# A nanobody against the helical face of an RDAC family protein

An arginine projects from a helix of the target, an RDAC family protein from Ruminococcus, and the starting nanobody surrounds it with polar and aromatic side chains. Every structure and binding effect here is a computed prediction and may be mistaken.

The target sequence is: MKALSIQEYIDLRDESREHFGVTLHLHDHCTSQYLSSDGQPFDDRYSAYLLDYFDSKKLSATISNDRTGVLILPKGL

The starting nanobody is: EVQLVESGGGLVQAGGSLRLSCAASGFTGTIPMMTWYRQAPGKEREWVAAIGRRGRTVYADSVKGRFTISRDNSKNTVYLQMNSLKPEDTAVYYCNVLGPRSGSKPKDYWGQGTQVTVSS

Backbone model:
Amino acid sequence: MKALSIQEYIDLRDESREHFGVTLHLHDHCTSQYLSSDGQPFDDRYSAYLLDYFDSKKLSATISNDRTGVLILPKGL
Amino acid sequence: EVQLVESGGGLVQAGGSLRLSCAASGFTGTIPMMTWYRQAPGKEREWVAAIGRRGRTVYADSVKGRFTISRDNSKNTVYLQMNSLKPEDTAVYYCNVLGPRSGSKPKDYWGQGTQVTVSS
């Protein structure tokens, strides 16, 4: 099952905090992962960065309608 | 020290083209996201285009299809190719990079801006 590894999450979390001021929290389930902010909606730049990141990892990423989280699935499911 | 230096602005007739450059120095590693903003007189600064380290681009609707953003990661330089320019594109264009955190918030870095003037 392809998913974001703990090290990959740590790297993404640190980069998000350092460069965008976004604190991400990982919610890891058997078939999916969800990353959420502390309630502040993702702005356009961070949204583009986040999607760019998941393209590089070959994972499907969908930003929630309220833009406070992203659902992550393996590509091809 | 962190520096952003824009260049390439100027005066051009409607329908013409310009290419802007922004060289970023003083950063360690590849910058995750580089963004162009613009501000016309009497208006709020607006984002124009952004590009991620892997090449994903996003454009404001008003420039989509006419402007192309690109980057050279080895130089930490971002470019904006502006084609089919219109008088409403007249503005000071700013390069923006979100840098290392300062306290609990990241610190934005801005270039000095480069003037683009499109005559009708």

Numbering is sequential along each chain, with no antibody scheme. The arginine is target R45, which hydrogen-bonds to binder Y37 and N96 and forms a salt bridge with binder D108. Binder P32, M33 and L98 gather around target H19 and F20, while the CDR2 loop lies against target D52, D55 and S56.

Each candidate carries edits to the binder and is compared with the reference, the best design so far.

## The CDR3 and CDR2 loops

Could L98I boost binding to the target? No, predicted binding stays about level, and the reference stands. Binder L98, in CDR3, rests against target H19 and F20. Isoleucine is just as hydrophobic but branches nearer the backbone. The candidate has no reliable pose, so whether it keeps those contacts is unknown.

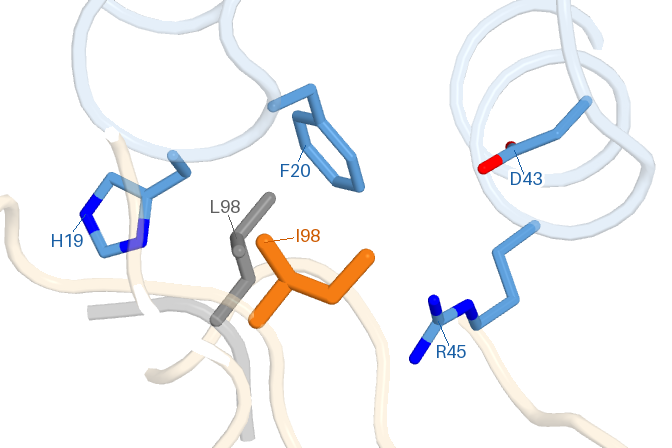
L98I is shown near target H19, F20 and R45, with the old side chain gray, the new one orange and the target's residues blue. In every panel, a dashed line is a polar contact in that particular model; a bond that most other predictions lack is treated as absent in the text.

Does G52N reduce the binder's affinity? Yes, predicted affinity decreases, and the edit is dropped. Binder G52, in CDR2, only grazes target D52, and the candidate's placement is uncertain. Glycine may leave room, or permit a backbone shape, that asparagine does not.

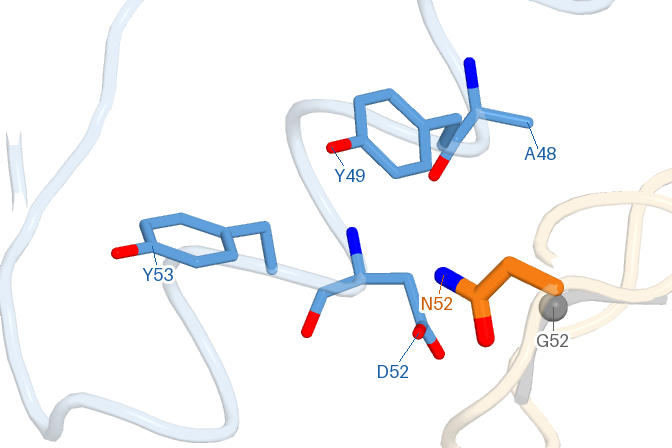
G52N is laid onto the earlier pose, near target A48, Y49, D52 and Y53.

How does binding shift, if at all, with R54D? It is predicted to stay about the same, so the reference remains. Binder R54 lies against target D52 and S56, with a backbone hydrogen bond to D52. Aspartate puts a negative charge beside that acid, and the pose moves. Binder R56 loses its salt bridge to target D55, but binder R53 gains one to target D52, which may offset the cost.

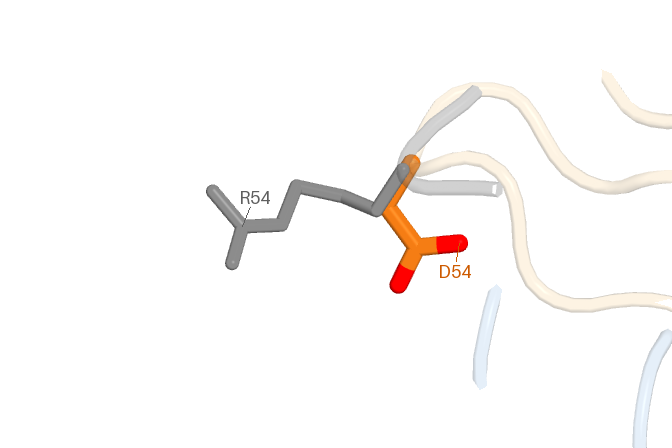
R54D is shown with the old binder laid onto the new pose and no target residue close enough to draw.

Would K105R outcompete the reference? Yes, it is predicted to, and it becomes the new reference. Binder K105, in CDR3, has no consistent contact, while the arginine just reaches target E18. Its broad, positively charged tip suits a glutamate, though so light a touch only partly explains the gain.

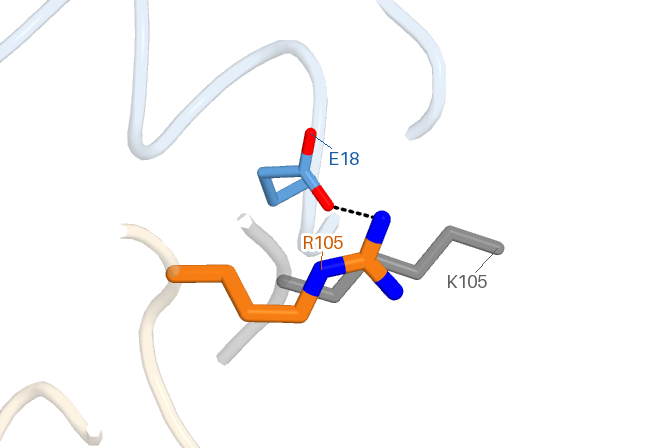
K105R is shown near target E18, with the old binder laid onto the new pose.

## CDR2 and its neighbors

How does the combination of M33Y, R54H, R56I and D108Y look for binding? Poor: predicted binding deteriorates sharply, and the edits are discarded. In the reference, binder M33 rests on target A48 and Y49, R54 and R56 flank target D52, and D108 has no lasting contact. No dependable pose emerges for the candidate. Removing two arginines from an acidic patch, including R56 with its salt bridge to target D55, is a plausible cost, but no single edit can be blamed.

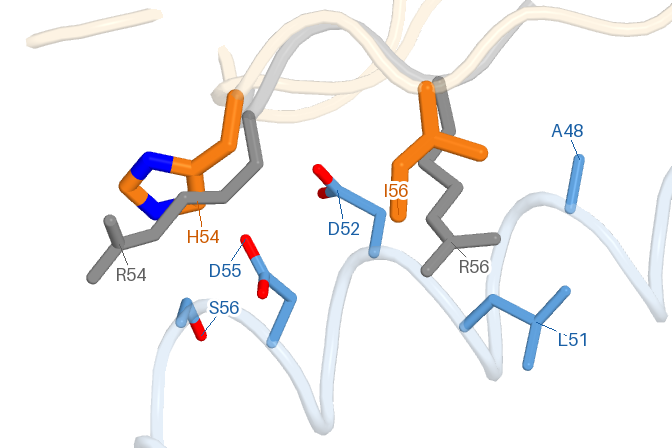
R56I and R54H are shown near target L51, D52, D55 and S56.

Could R56N, V58L, R105L and D108N together boost binding? No, they are predicted to weaken it greatly, and none is kept. The edits remove the positive charges facing target D55 and E18, enlarge the valine resting on target A48, and neutralize binder D108. Lost charge pairing or crowding could be responsible, but the pose is unresolved and the effects cannot be separated.

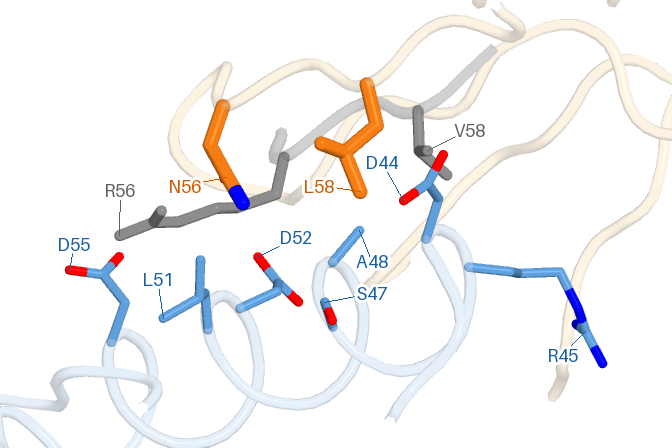
R56N and V58L are shown near target A48, L51, D52 and D55.

Does R54K reduce affinity? Yes, modelled affinity decreases, so the arginine stays. Lysine keeps the positive charge beside target D52 and S56, yet the candidate cannot be placed with confidence. Since aspartate here makes little difference, charge is no simple explanation, and the contacts offer no other.

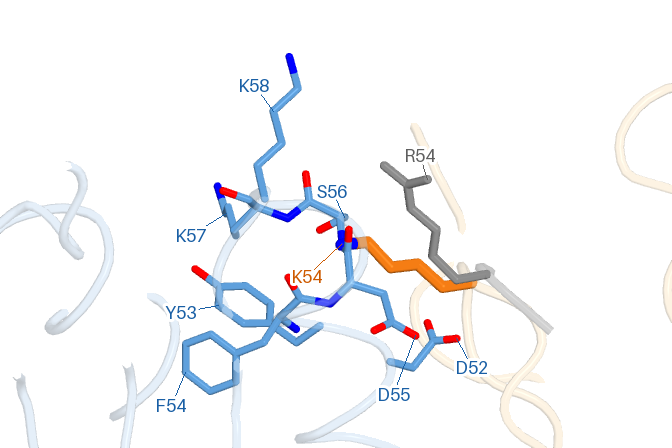
R54K is laid onto the earlier pose, near target D52, D55 and S56.

## The aromatic patch and the CDR2 contacts

What happens to binding with P106L? It shifts upward in the prediction, and this candidate becomes the reference. Binder P106, in CDR3, lies against target E18 and H19. Leucine reaches target E15, H19, F20 and Y49, and its nonpolar branches plausibly cover this largely aromatic patch better. The pose also moves: binder R53 and R54 gain salt bridges to target D52 and D55 respectively, while binder R54 and G55 lose backbone hydrogen bonds to target D52.

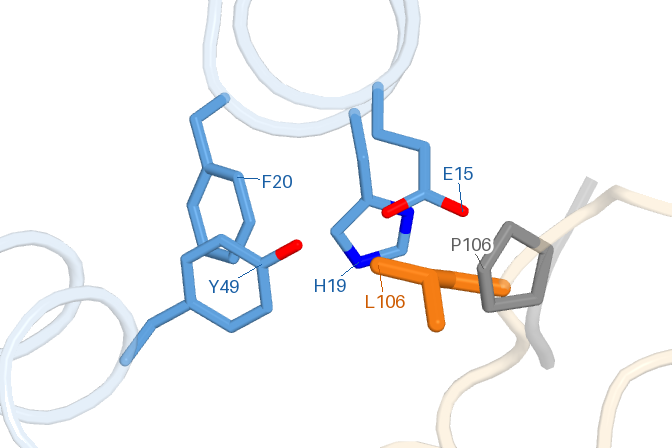
P106L is shown near target E15, H19, F20 and Y49, with the old binder laid onto the new pose.

Would G52R with L106Y outcompete the reference? No, it is expected to lose by a wide margin and is set aside. Arginine replaces the glycine skimming target D52, and tyrosine replaces the leucine on the aromatic patch. Either larger side chain might crowd the interface, but there is no trustworthy pose to show it.

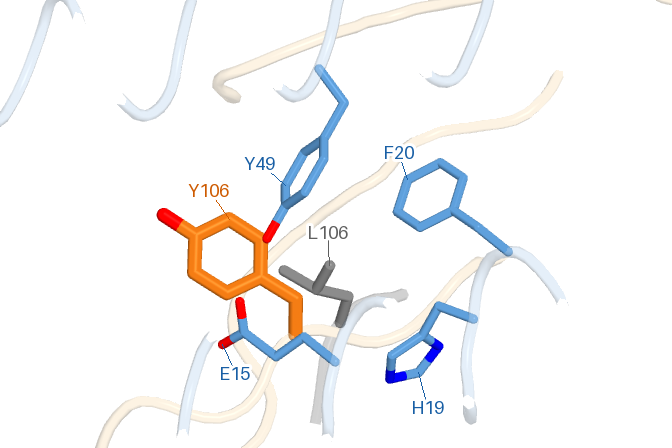
L106Y is shown near target E15, H19, F20 and Y49.

How does L106N look for binding? Unfavorable: predicted binding deteriorates, and leucine is retained. Asparagine holds none of leucine's contacts with target E15, H19, F20 and Y49. The pose shifts, restoring binder R54's backbone bond to target D52 but breaking binder R53's salt bridge. As the two side chains are similar in size, leucine's nonpolar surface seems to be what matters.

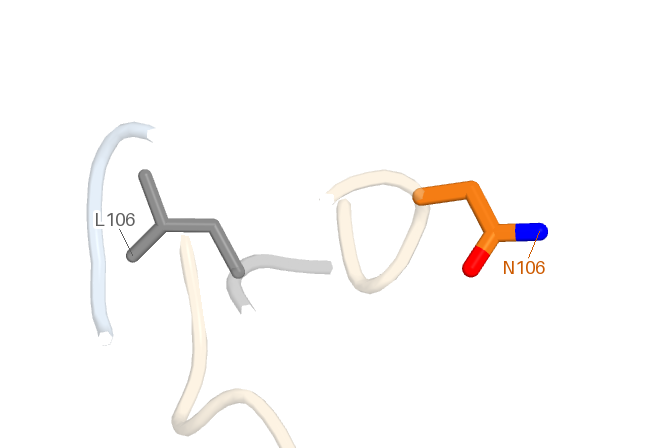
L106N is shown with the old binder laid onto the new pose and no target residue within drawing range.

Could R56Y strengthen binding? No, predicted binding falls steeply, and the reference holds. In the current pose, binder R56 leans on target L51. Tyrosine could in principle lie against a leucine too, but no convincing pose results. This isolated edit suggests that arginine's flexible reach or its charge matters near the acidic patch.

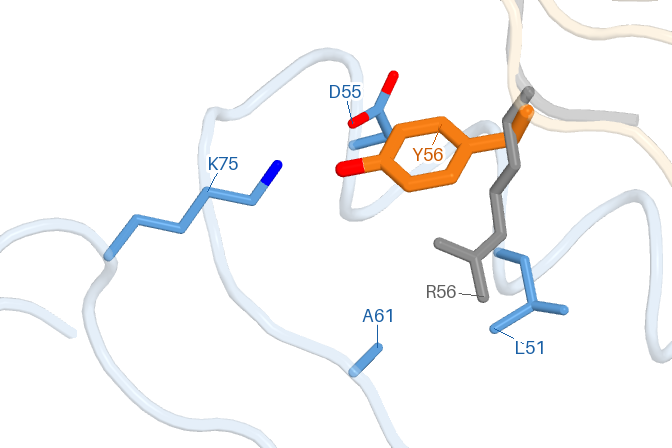
R56Y is laid onto the earlier pose, near target L51 and D55.

## Along CDR3

Does S104G reduce affinity? No, computed affinity is about steady, and the reference is unchanged. Serine and glycine both just brush target E15, so the serine hydroxyl appears to contribute little.

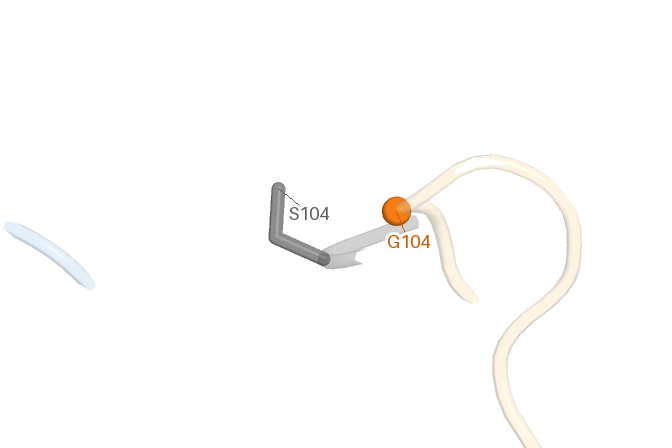
S104G is shown with no target residue near enough to draw.

Which way does binding move with R101K? It hardly moves in the prediction, and the edit is not adopted. Binder R101 makes only glancing contact with target E15, and lysine has no stable contact at all. With the charge preserved, little seems to be lost.

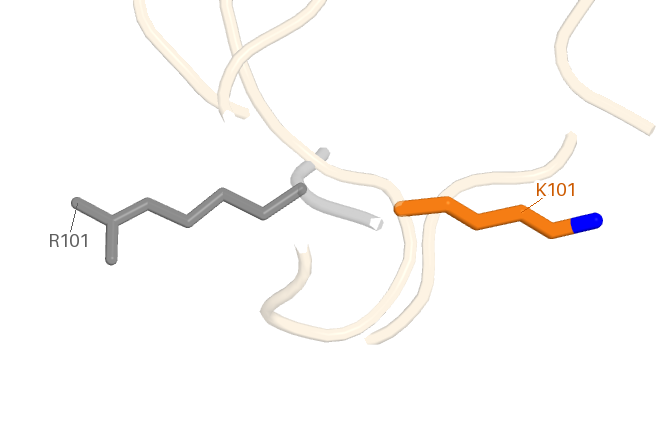
R101K is shown with the old binder laid onto the new pose and no nearby target residue to draw.

Would D108W outcompete the reference? No, it is predicted to lose heavily, so aspartate stays. Binder D108 now hydrogen-bonds to target H19 and forms a salt bridge with target R45. The candidate has no settled pose. Tryptophan cannot supply the negative charge, and its bulk probably fits badly between these partners.

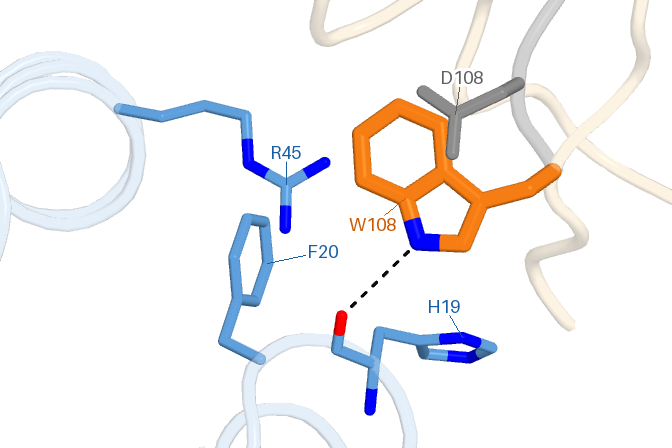
D108W is shown near target H19, F20 and R45.

How does R101Y look for binding? Poor: modelled binding drops a long way, and the edit is rejected. Binder R101 only grazes target E15, so lost contacts do not explain the drop, and the new pose is uncertain. Because lysine is tolerated, the position may prefer a flexible, positive side chain near the target's glutamates.

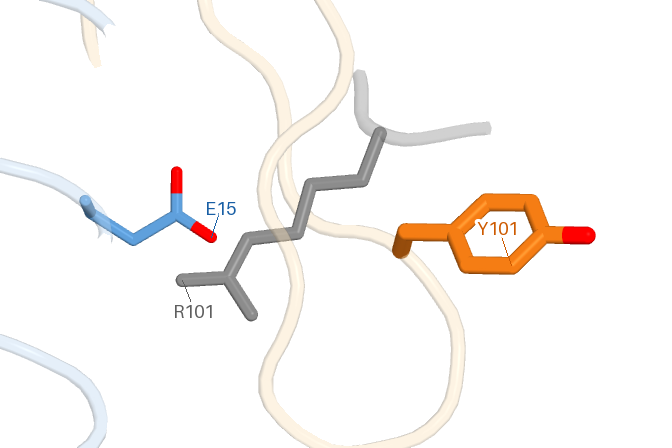
R101Y is shown near target E15.

## The loops along the R45 helix

Could R53S and V58A together boost binding? Yes, they are predicted to, and both enter the reference. Serine gives up binder R53's salt bridge to target D52 and its contact with target S56, but keeps the backbone hydrogen bond to D52. Alanine rests on target D44, whereas valine touched A48. Binder P32 gains contact with target Y49, and binder M33 with target F20 and R45. Smaller CDR2 side chains may let CDR1 settle closer, though neither edit can be credited alone.

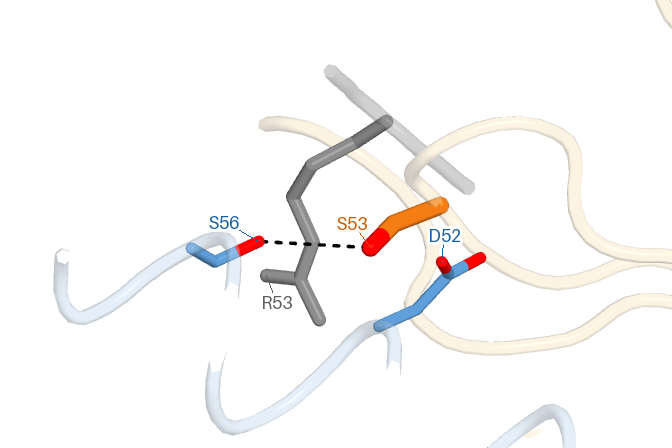
R53S is shown near target D52 and S56.

Do M33S, R56K, L98V and L106V together reduce affinity? Yes, predicted affinity decreases greatly, and all are dropped. Binder M33 covers target F20, R45, A48 and Y49, L98 covers H19, F20 and Y49, and L106 touches E15. Binder R56 lies along target A48 and L51 and forms a salt bridge with D52. The candidate yields no reliable pose. Shortening three hydrophobic side chains probably leaves gaps, and lysine offers fewer hydrogen bonds than arginine, but their shares are unknown.

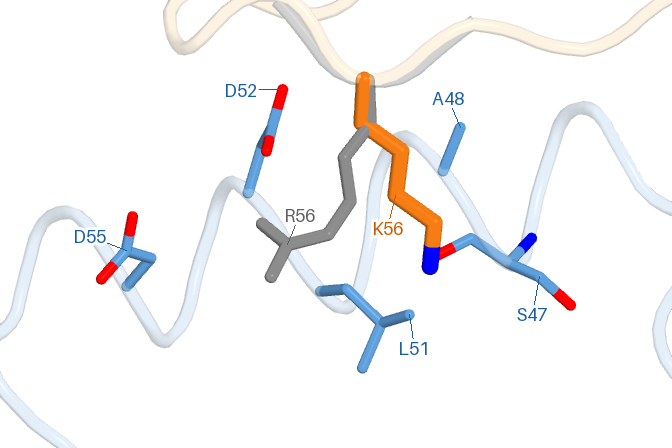
R56K is laid onto the earlier pose, near target A48, L51, D52 and D55.

How does binding shift with S53K, R54T, A58T and K107L? It shifts downward in the prediction, and the reference stays. Binder K53 keeps the backbone bond to target D52, while T54 adds a hydrogen bond to it but lacks the salt bridge to target D55. Binder T58 touches target A48 instead of D44, and position 107 still just skims target H19. Binder P32 loses target Y49 and M33 loses F20, so regrowing positions 53 and 58 may undo the closer CDR1 fit, although no edit is isolated.

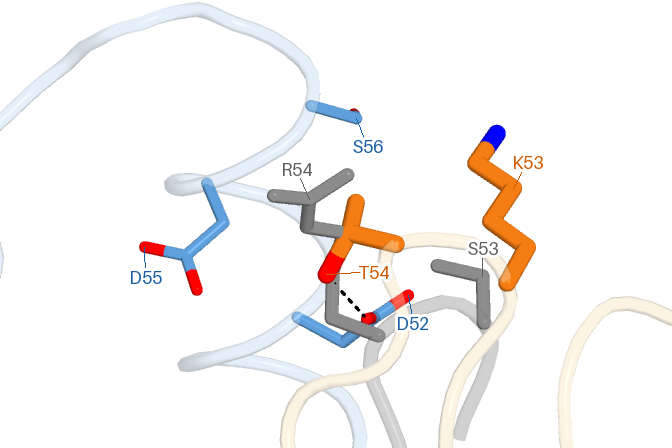
R54T and S53K are shown near target D52, D55 and S56.

Would M33F, T35Q, R54K and T57Y together outcompete the reference? Yes, they are predicted to, and all are carried forward. Binder F33 covers target F20, R45, A48 and Y49 as methionine did, with a ring that may suit the aromatic neighbors. Binder Q35 preserves threonine's hydrogen bond to target R45. Binder K54 keeps the backbone bond to target D52 but lacks arginine's salt bridge to D55, and position 57 still only brushes target A48. Binder S53 gains a further hydrogen bond to target D52. The gain belongs to the group: R54K alone is unfavorable in an earlier reference, so here it may be helped by its context or outweighed by its companions.

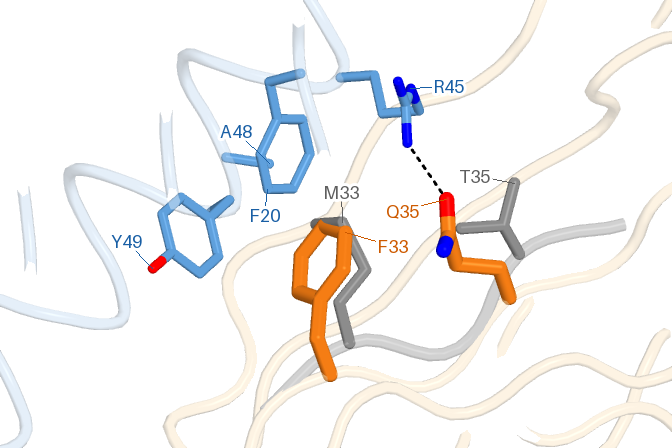
M33F and T35Q are shown near target F20, R45, A48 and Y49.

## What this target wants from a binder

That last candidate is the best overall, with far better predicted binding than the start and a confidently modelled interface. It carries M33F, T35Q, R53S, R54K, T57Y, V58A, K105R and P106L.

Its sequence is: EVQLVESGGGLVQAGGSLRLSCAASGFTGTIPFMQWYRQAPGKEREWVAAIGSKGRYAYADSVKGRFTISRDNSKNTVYLQMNSLKPEDTAVYYCNVLGPRSGSRLKDYWGQGTQVTVSS

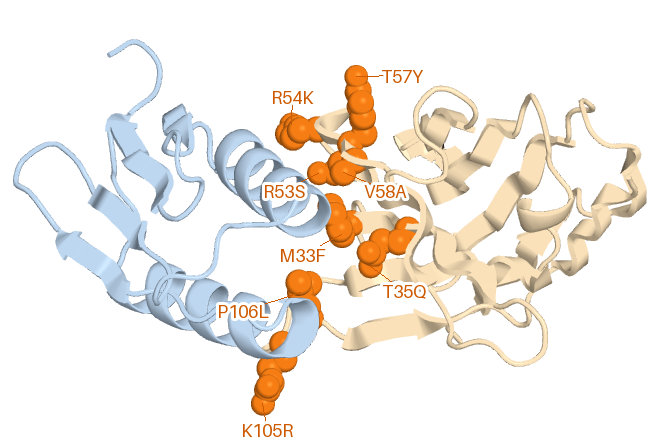
The final complex shows the target in pale blue and the binder in pale orange, with side chains that differ from the start as orange spheres.

The predictions favor hydrophobic cover for target H19, F20 and Y49, supplied by binder F33, L98 and L106. The evidence is clearest for leucine at 106. They also favor polar partners for target R45 and H19: binder Q35 and Y37 hydrogen-bond to the former, and D108 to the latter.

At target D52, the favored design offers backbone hydrogen bonds from binder residues 53 to 56. It keeps G52, has small side chains at 53 and 58, and uses R56 to lie along target L51 and pair with D55. At the other edge, binder R101 and R105 form salt bridges with target E15 and E18 respectively.

The predictions argue against enlarging binder G52, putting polar asparagine at 106, shrinking the hydrophobic side chains together, or placing aromatic rings at 56, 101 or 108. Every candidate that replaces R56 is predicted to bind far more weakly, though only tyrosine is tried there alone.